The target, a protein adenylyltransferase or one domain of it, has the sequence: MLTADDILGALAEHRERIRSLGVRRIGVFGSFARGEEHEESDIDILIEFKEGGRSFDTYMDLKFFLEDLFGRRVDLVDRDAIKPALAPHILRNVRYVPGV

The starting design, a 74-residue minibinder, has the sequence: SLLDLVKEEFSDDPELFKEFMSDLKTFLKEFYGIEGELSDEEALLLLKQKDGISEKEAMESIKRWKKKKRAKRQ

Predicted complex (target, then binder):
């Protein structure tokens, strides 16, 4: 069964590709970060973009790449798009890939 | 209108049009925090505004999405 450690390892393995898409920081949150995932759980990914890196094209390119990599649905959330009231709940358990 | 151009682009695959609009609205929510019920026209206007792109550039992005999405179904 896929785990948060597996996800973080795979993201780290592809860090140069991810950085080329304008990503400054990438992490896992949600059920995987809490150890509550199931075999069919969607992967929740938190993204911080470099200045000017955000676009529909980069969003879809990253989403398609990660869904191919993990063989399941990936939900991408931009750190800057999180409502302030929700940020503590999301960020409390987020696990970042070192060096992205 | 941009909506008319997009509908024409997807005229050969109306279900793919619905998928595109869903992905666009998800993008607006997850990357720009835009929530609520958006019409298709409103979502396309916001794509142009938020990405800072022309109508031509928007159509190029949409065609790239279509090509990639069809490749994933095969």
């Amino acid at each position: 069964m896929l785990t948060a450690d597996d996800i973080l390892g795979a993201l780290a393995e592809h860090r140069e590709r991810i950085r080329s898409l304008g990503v400054r920081r990438i992490g896992v949150f949600g059920s995987f970060a809490r150890g509550e995932e199931h075999e069919e759980s969607d992967i929740d990914i938190l993204i911080e973009f470099k200045e000017g890196g955000r676009s529909f094209d980069t969003y879809m390119d990253l989403k398609f790449f990660l869904e191919d990599l993990f063989g399941r649905r990936v939900d991408l959330v931009d750190r800057d798009a999180i409502k302030p009231a929700l940020a503590p709940h999301i960020l409390r358990n987020v696990r970042y890939v070192p060096g992205v | 209108s941009l909506l008319d151009l997009v509908k024409e682009e997807f005229s050969d695959d109306p279900e793919l049009f619905k998928e595109f609009m869903s992905d666009l609205k998800t993008f607006l929510k997850e990357f720009y925090g835009i929530e609520g019920e958006l019409s298709d026209e409103e979502a396309l206007l916001l794509l142009k505004q938020k990405d800072g792109i022309s109508e031509k550039e928007a159509m190029e992005s949409i065609k790239r999405w279509k090509k990639k999405k069809r490749a994933k179904r095969q």

The site centres on a target helix that exposes Phe56, Tyr59, Met60 and Phe64 beside the acidic Asp57, Asp61, Glu67 and Asp68. It extends to a loop carrying Arg54 and Ser55, a strand from Leu76 to Asp78, and nearby Ala81 and Lys83. The binder meets it mainly with helices 2, 3 and 4.

All structures and binding effects here are computed, not measured. Each design mutates the baseline, meaning the best binder so far.

Problem 1. Do Leu47Tyr and Lys72Arg together leave binding unchanged?

Solution. No, predicted binding goes up, and this design becomes the baseline. Position 47, in helix 3, rests against target Phe56 with either side chain. In helix 4, Arg72 keeps the lysine's contact with target Phe64 and salt bridge to Asp68, adding a salt bridge to Glu67 and a hydrogen bond to the Phe64 backbone. Arginine's broad charged group plausibly suits these neighbouring acids, although the tyrosine may also contribute.

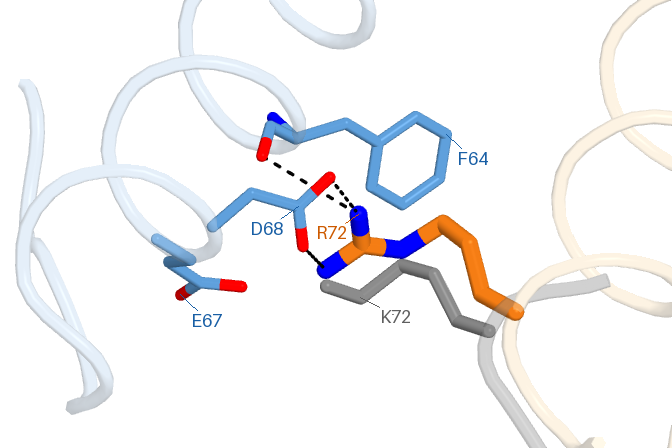
Lys72Arg beside target Phe64, Glu67 and Asp68, with the old side chain gray, the new one orange and target residues blue. In every panel, a dashed line is a polar contact in that particular model; only those that persist from model to model count as bonds in the text.

Problem 2. How would you characterise the impact of Glu30Ser on the bound state?

Solution. The modelled bound state is stabilised, and Ser30 joins the baseline. This helix 2 position keeps its backbone hydrogen bond with target Asp78, while trading contact with Val77 for a hydrogen bond to the Leu76 backbone. A short polar side chain seems to fit this strand better than a long acidic one.

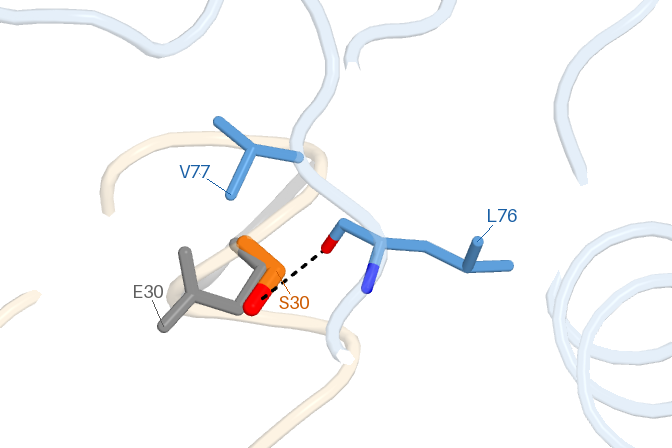
Glu30Ser beside target Leu76 and Val77.

Problem 3. Do Phe27Thr and Ser30Ile compromise recognition of the target?

Solution. Yes, predicted recognition is severely compromised, so the baseline stays. In helix 2, Phe27 spans target Ser55, Phe56 and Tyr59, whereas threonine reaches only Phe56. Ile30 loses the hydrogen bonds to the target strand and merely grazes Ala81. Binder Asp23 and Phe31 also lose some contacts. Either mutation, or both, could be responsible.

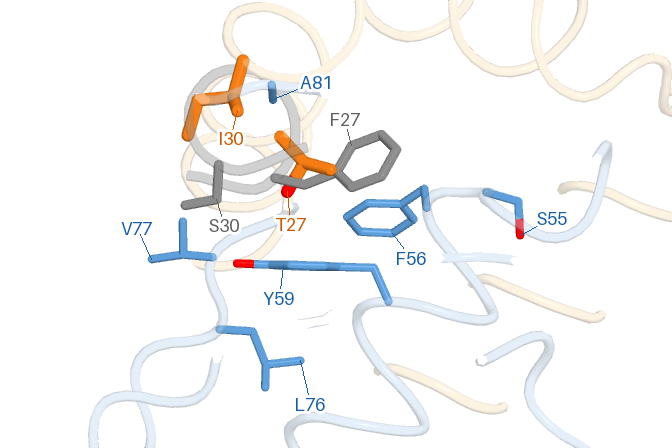
Phe27Thr and Ser30Ile with target Ser55, Phe56, Tyr59, Leu76, Val77 and Ala81.

Problem 4. Hypothetically, would Asp51Asn with Trp65Leu make this binder worse at binding the target or better?

Solution. Far worse, by prediction, and neither is kept. Asp51, in helix 3, lies against target Ser55 and hydrogen-bonds to the Phe56 backbone, but asparagine only brushes that region. In helix 4, Leu65 retains the tryptophan's contacts with target Phe56 and Met60 and adds Asp57. The lost hydrogen bond is a plausible cause, though this pair cannot separate it from the lost ring.

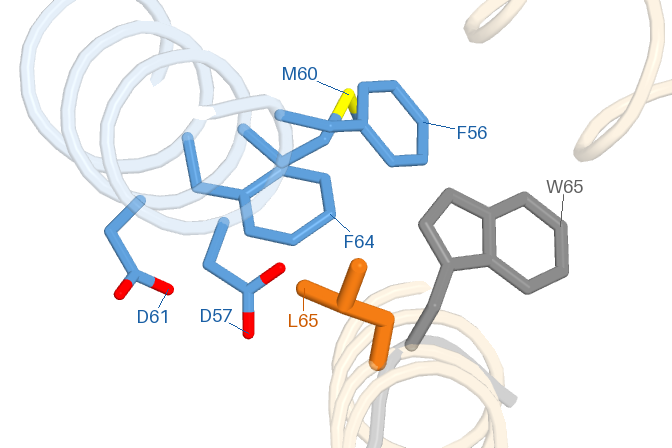
Trp65Leu among target Phe56, Asp57, Met60, Asp61 and Phe64.

Problem 5. Does Phe31Val weaken or strengthen binding to the target?

Solution. It strengthens predicted binding, and Val31 enters the baseline. From helix 2, the phenylalanine touches target Phe49, Arg54, Tyr59 and the strand, while valine keeps only Arg54 and Tyr59. Binder Ser30 gives up its hydrogen bond to target Leu76 but meets Tyr59, and binder Trp65 gains target Phe64. Less bulk may let the surrounding interface settle more comfortably.

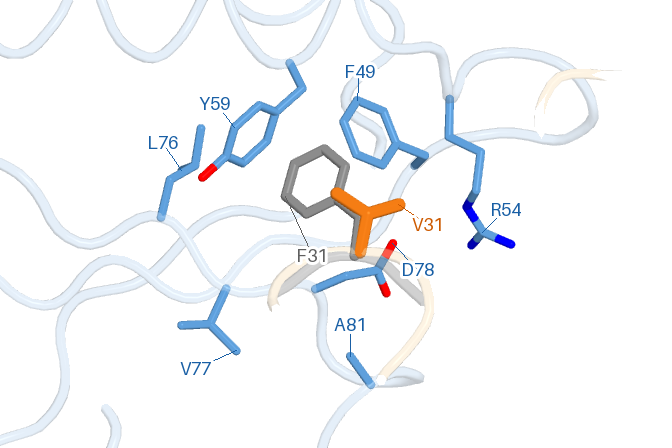
Phe31Val among target Phe49, Arg54, Tyr59 and Leu76 to Asp78.

Problem 6. Does Lys68Arg leave binding unchanged?

Solution. Yes, computed binding is essentially unchanged, and the baseline keeps lysine. In helix 4, arginine preserves the salt bridge to target Asp61, adds another to Asp57 and leans on Phe64. Meanwhile, binder Arg72 loses its hydrogen bond to the target backbone, which may offset those gains.

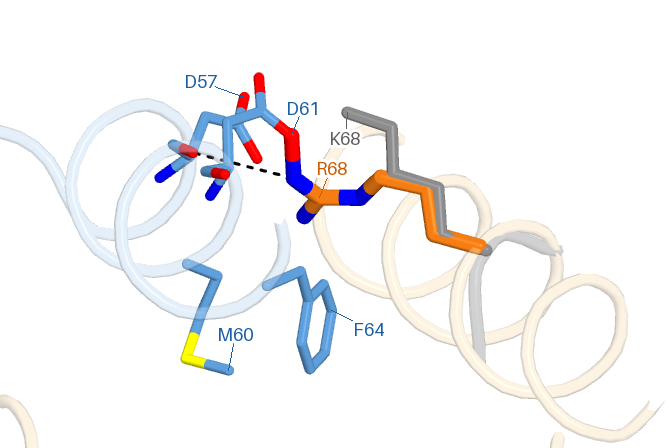
Lys68Arg near target Asp57, Met60, Asp61 and Phe64.

Problem 7. How would you characterise the impact of Phe27Val on the bound state?

Solution. The bound state is predicted to be destabilised, so Phe27 stays. Valine still touches target Phe56 and Tyr59, and exchanges Ser55 for Met60. A small branched side chain probably cannot cover this aromatic patch as fully as a ring does, which would also fit the earlier threonine result.

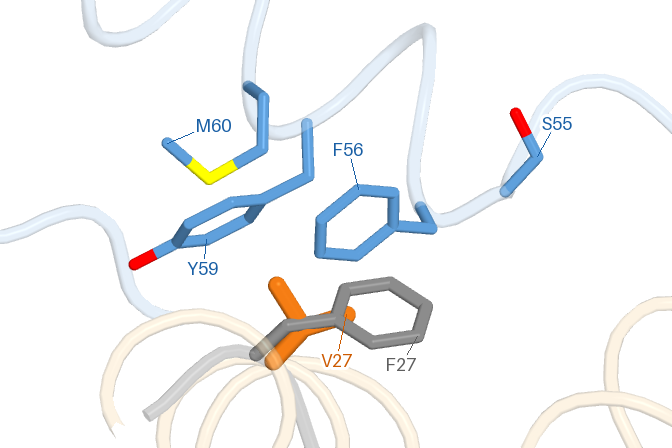
Phe27Val with target Ser55, Phe56, Tyr59 and Met60.

Problem 8. Does Val31Asp compromise recognition of the target?

Solution. Yes, predicted recognition suffers greatly, and Val31 stays. Valine sits against target Arg54 and Tyr59, but the aspartate design cannot be placed reliably, so its contacts are unknown. Burying a charge near target Tyr59 and Asp78 probably costs more than any attraction to Arg54 repays.

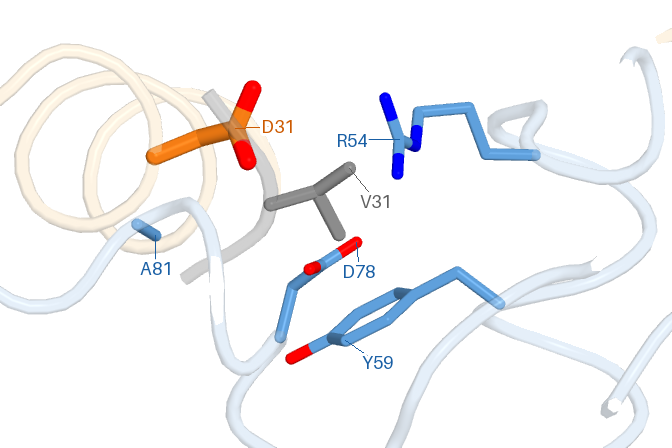
Val31Asp laid onto the baseline's pose, near target Arg54, Tyr59, Asp78 and Ala81.

Problem 9. Would Asp51Asn alone make this binder worse or better?

Solution. Far worse in the prediction, so Asp51 stays. The contact with target Ser55 and the hydrogen bond to the Phe56 backbone disappear, leaving a glancing touch on Arg54. A charged carboxylate likely accepts that bond better than a neutral amide. The mutation thus does heavy damage even without Trp65Leu.

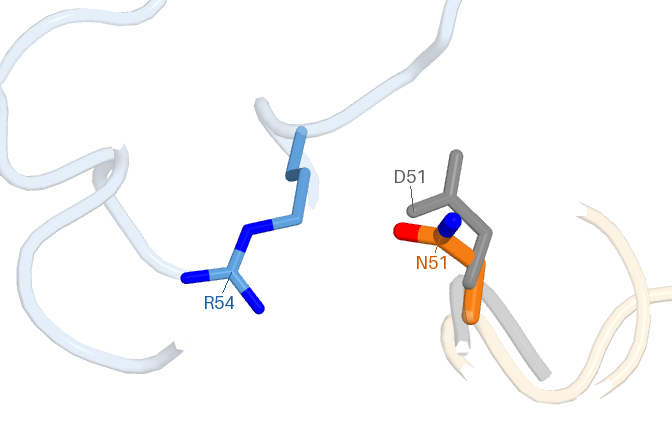
Asp51Asn near target Arg54, with the old binder laid onto the new pose.

Problem 10. Do Gly33Leu and Arg72Val weaken or strengthen binding?

Solution. They weaken predicted binding and are not kept. In a binder loop, Leu33 settles against target Ala81 and Lys83, where glycine scarcely reaches Ala81. Val72 still touches target Phe64 but forfeits the backbone hydrogen bond and the salt bridges to Glu67 and Asp68. Those losses are the likelier cause, though neither mutation is tested alone.

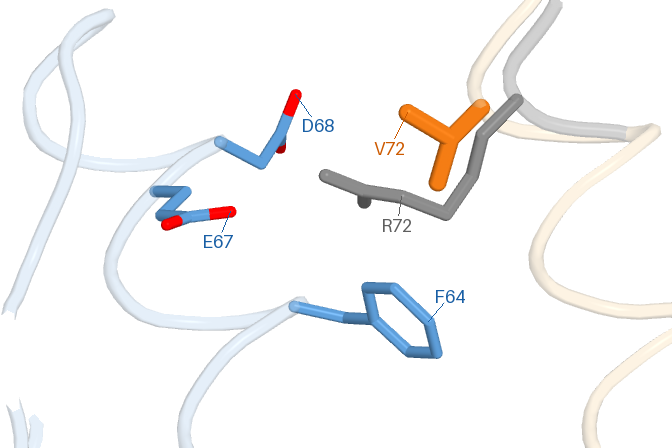
Arg72Val beside target Phe64, Glu67 and Asp68.

Problem 11. Do Ser30Glu and Asp51Asn leave binding unchanged?

Solution. No, predicted binding drops sharply, and the baseline stands. Beforehand, binder Ser30 engages target Tyr59 and Asp78, and binder Asp51 engages target Ser55 and Phe56. The new arrangement is too uncertain to describe. Asp51Asn alone could account for the drop, and restoring the less favoured glutamate offers no rescue.

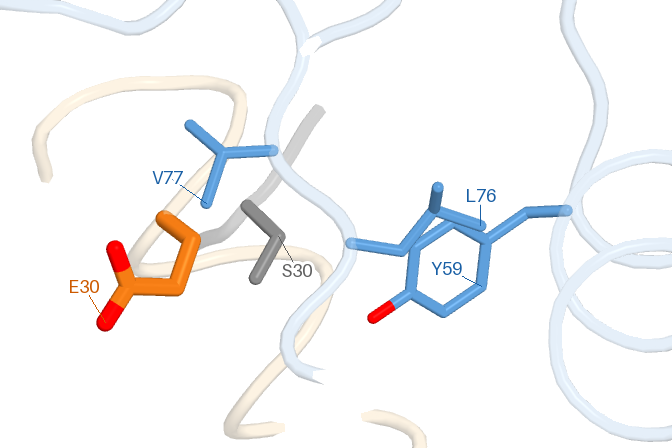
Ser30Glu laid onto the baseline's pose, near target Tyr59, Leu76 and Val77.

Problem 12. What impact do Lys50Leu and Lys68Ala have on the bound state?

Solution. The modelled bound state is about as stable as before, and the baseline is retained. Position 50, in helix 3, makes no lasting target contact either way. Ala68 gives up the salt bridge to target Asp61 and touches Phe64, while binder Ser30 shifts from target Tyr59 to the Leu76 backbone. That salt bridge appears dispensable.

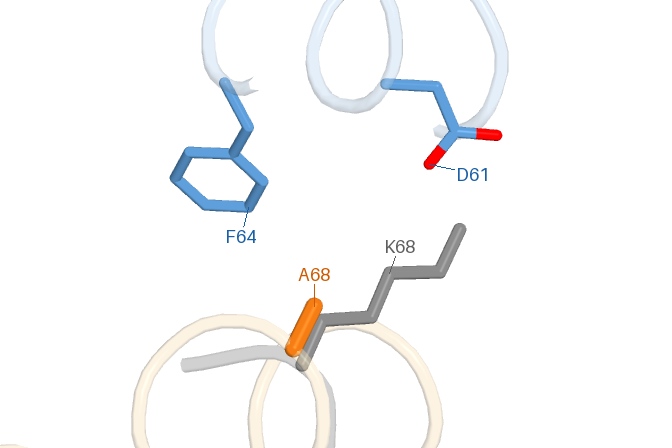
Lys68Ala near target Asp61 and Phe64.

Problem 13. Does Lys29Ile compromise recognition of the target?

Solution. No, predicted recognition is practically unaffected, and the baseline keeps Lys29. Either side chain at this helix 2 position only skims target Ala81, so its chemistry probably matters little. Binder Ser30 loses contact with target Tyr59 at no evident cost.

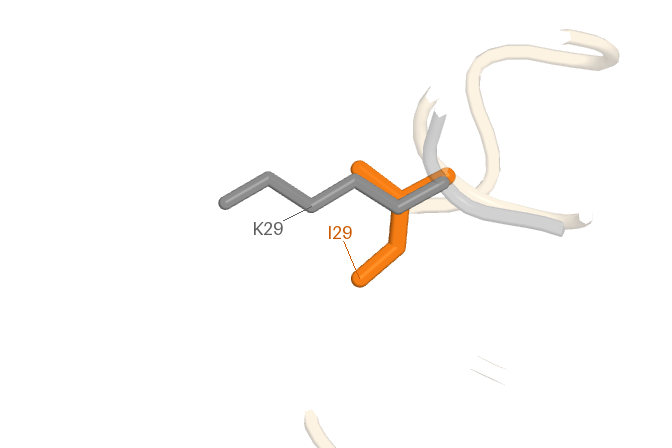
Lys29Ile, with no target residue close enough to be drawn.

Problem 14. Would Tyr32Ala with Lys68Tyr make this binder worse or better?

Solution. Worse, as computed, so neither is kept. In helix 2, Tyr32 lies against target Arg54, which alanine hardly reaches. Tyr68 replaces the salt bridge to target Asp61 with Phe64 contact and a hydrogen bond to Asp68. Among other shifts, binder Glu35 loses its salt bridge to target Lys83. Since position 68 tolerates other residues, suspicion falls on Tyr32Ala, without proof.

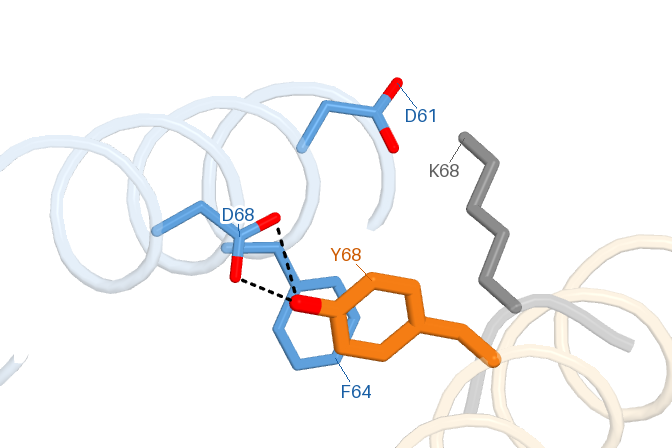
Lys68Tyr near target Asp61, Phe64 and Asp68.

Problem 15. Does Lys69Met weaken or strengthen binding?

Solution. Neither; predicted binding is roughly steady, and Lys69 stays. Both side chains reach from helix 4 to target Phe64. Lysine's hydrocarbon stem presumably already supplies the nonpolar surface that methionine offers.

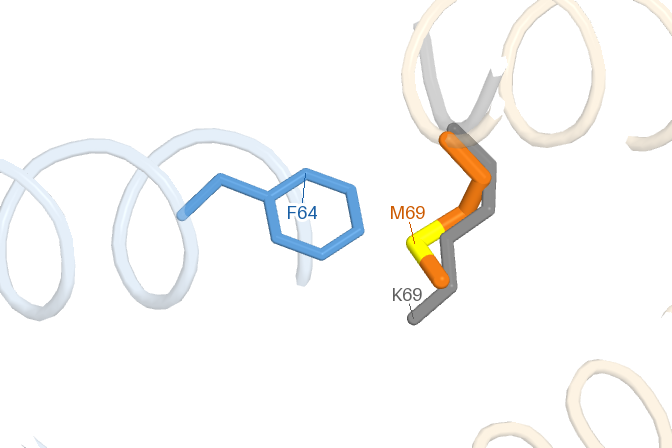
Lys69Met beside target Phe64.

Problem 16. Do Leu24Val and Lys29Asp leave binding unchanged?

Solution. Yes, expected binding is about the same, and the baseline stands. In helix 2, Val24 maintains the leucine's contact with target Phe56, which binder Asp23 now also touches. Position 29 still only grazes target Ala81, which may explain why reversing its charge is tolerated.

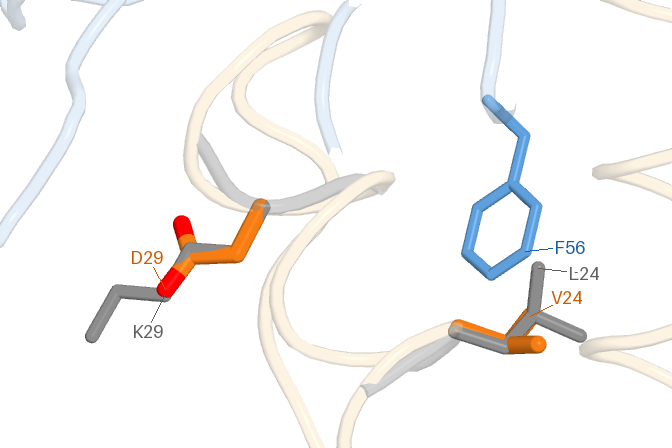
Leu24Val and Lys29Asp with target Phe56.

Problem 17. How would you characterise the impact of Tyr32Lys and Ser61Ala on the bound state?

Solution. The modelled bound state is destabilised, and neither is kept. Like tyrosine, Lys32 contacts target Arg54, and it adds a hydrogen bond to that residue's backbone, but it also brings like charges together. In helix 4, Ala61 loses the serine's hydrogen bond to target Asp57. Either change could account for the decline.

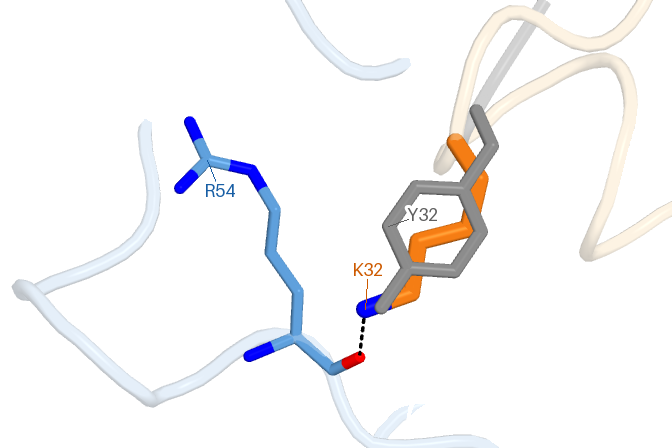
Tyr32Lys beside target Arg54.

The best design of the series comes from Problem 5 and carries Glu30Ser, Phe31Val, Leu47Tyr and Lys72Arg. It is predicted to bind far better than the start, with a confidently modelled interface.

Its sequence is: SLLDLVKEEFSDDPELFKEFMSDLKTFLKSVYGIEGELSDEEALLLYKQKDGISEKEAMESIKRWKKKKRARRQ

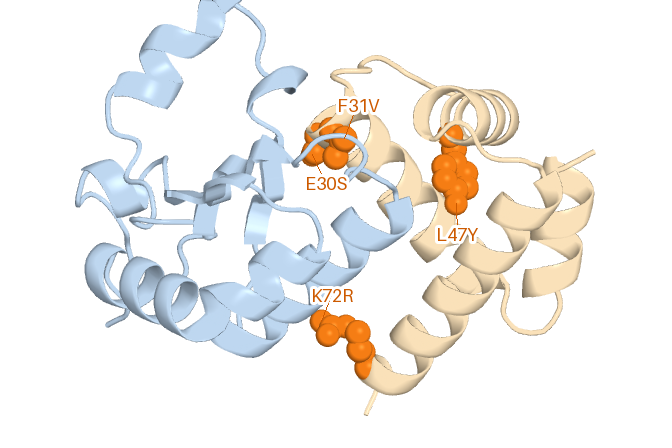
The whole final complex, with the target pale blue, the binder pale orange and the side chains that differ from the start as orange spheres.

Against this target, the predictions favour a nonpolar core bordered by well-placed polar groups. Binder Phe20, Leu24, Phe27, Tyr47 and Trp65 surround target Phe56. The clearest preferences, drawn from single mutations, are for an aromatic ring at binder position 27, serine at 30 beside the target strand, a compact nonpolar residue at 31, and aspartate at 51 to hydrogen-bond with the target backbone.

Paired mutations suggest, less firmly, keeping binder Arg72 against target Glu67 and Asp68, binder Tyr32 against target Arg54, and binder Ser61 against target Asp57. Binder positions 24, 29, 50, 68 and 69 accept some substitutions with little predicted effect. The changes to avoid are shrinking position 27, placing an acid at 31, and replacing Asp51 with even so similar a residue as asparagine.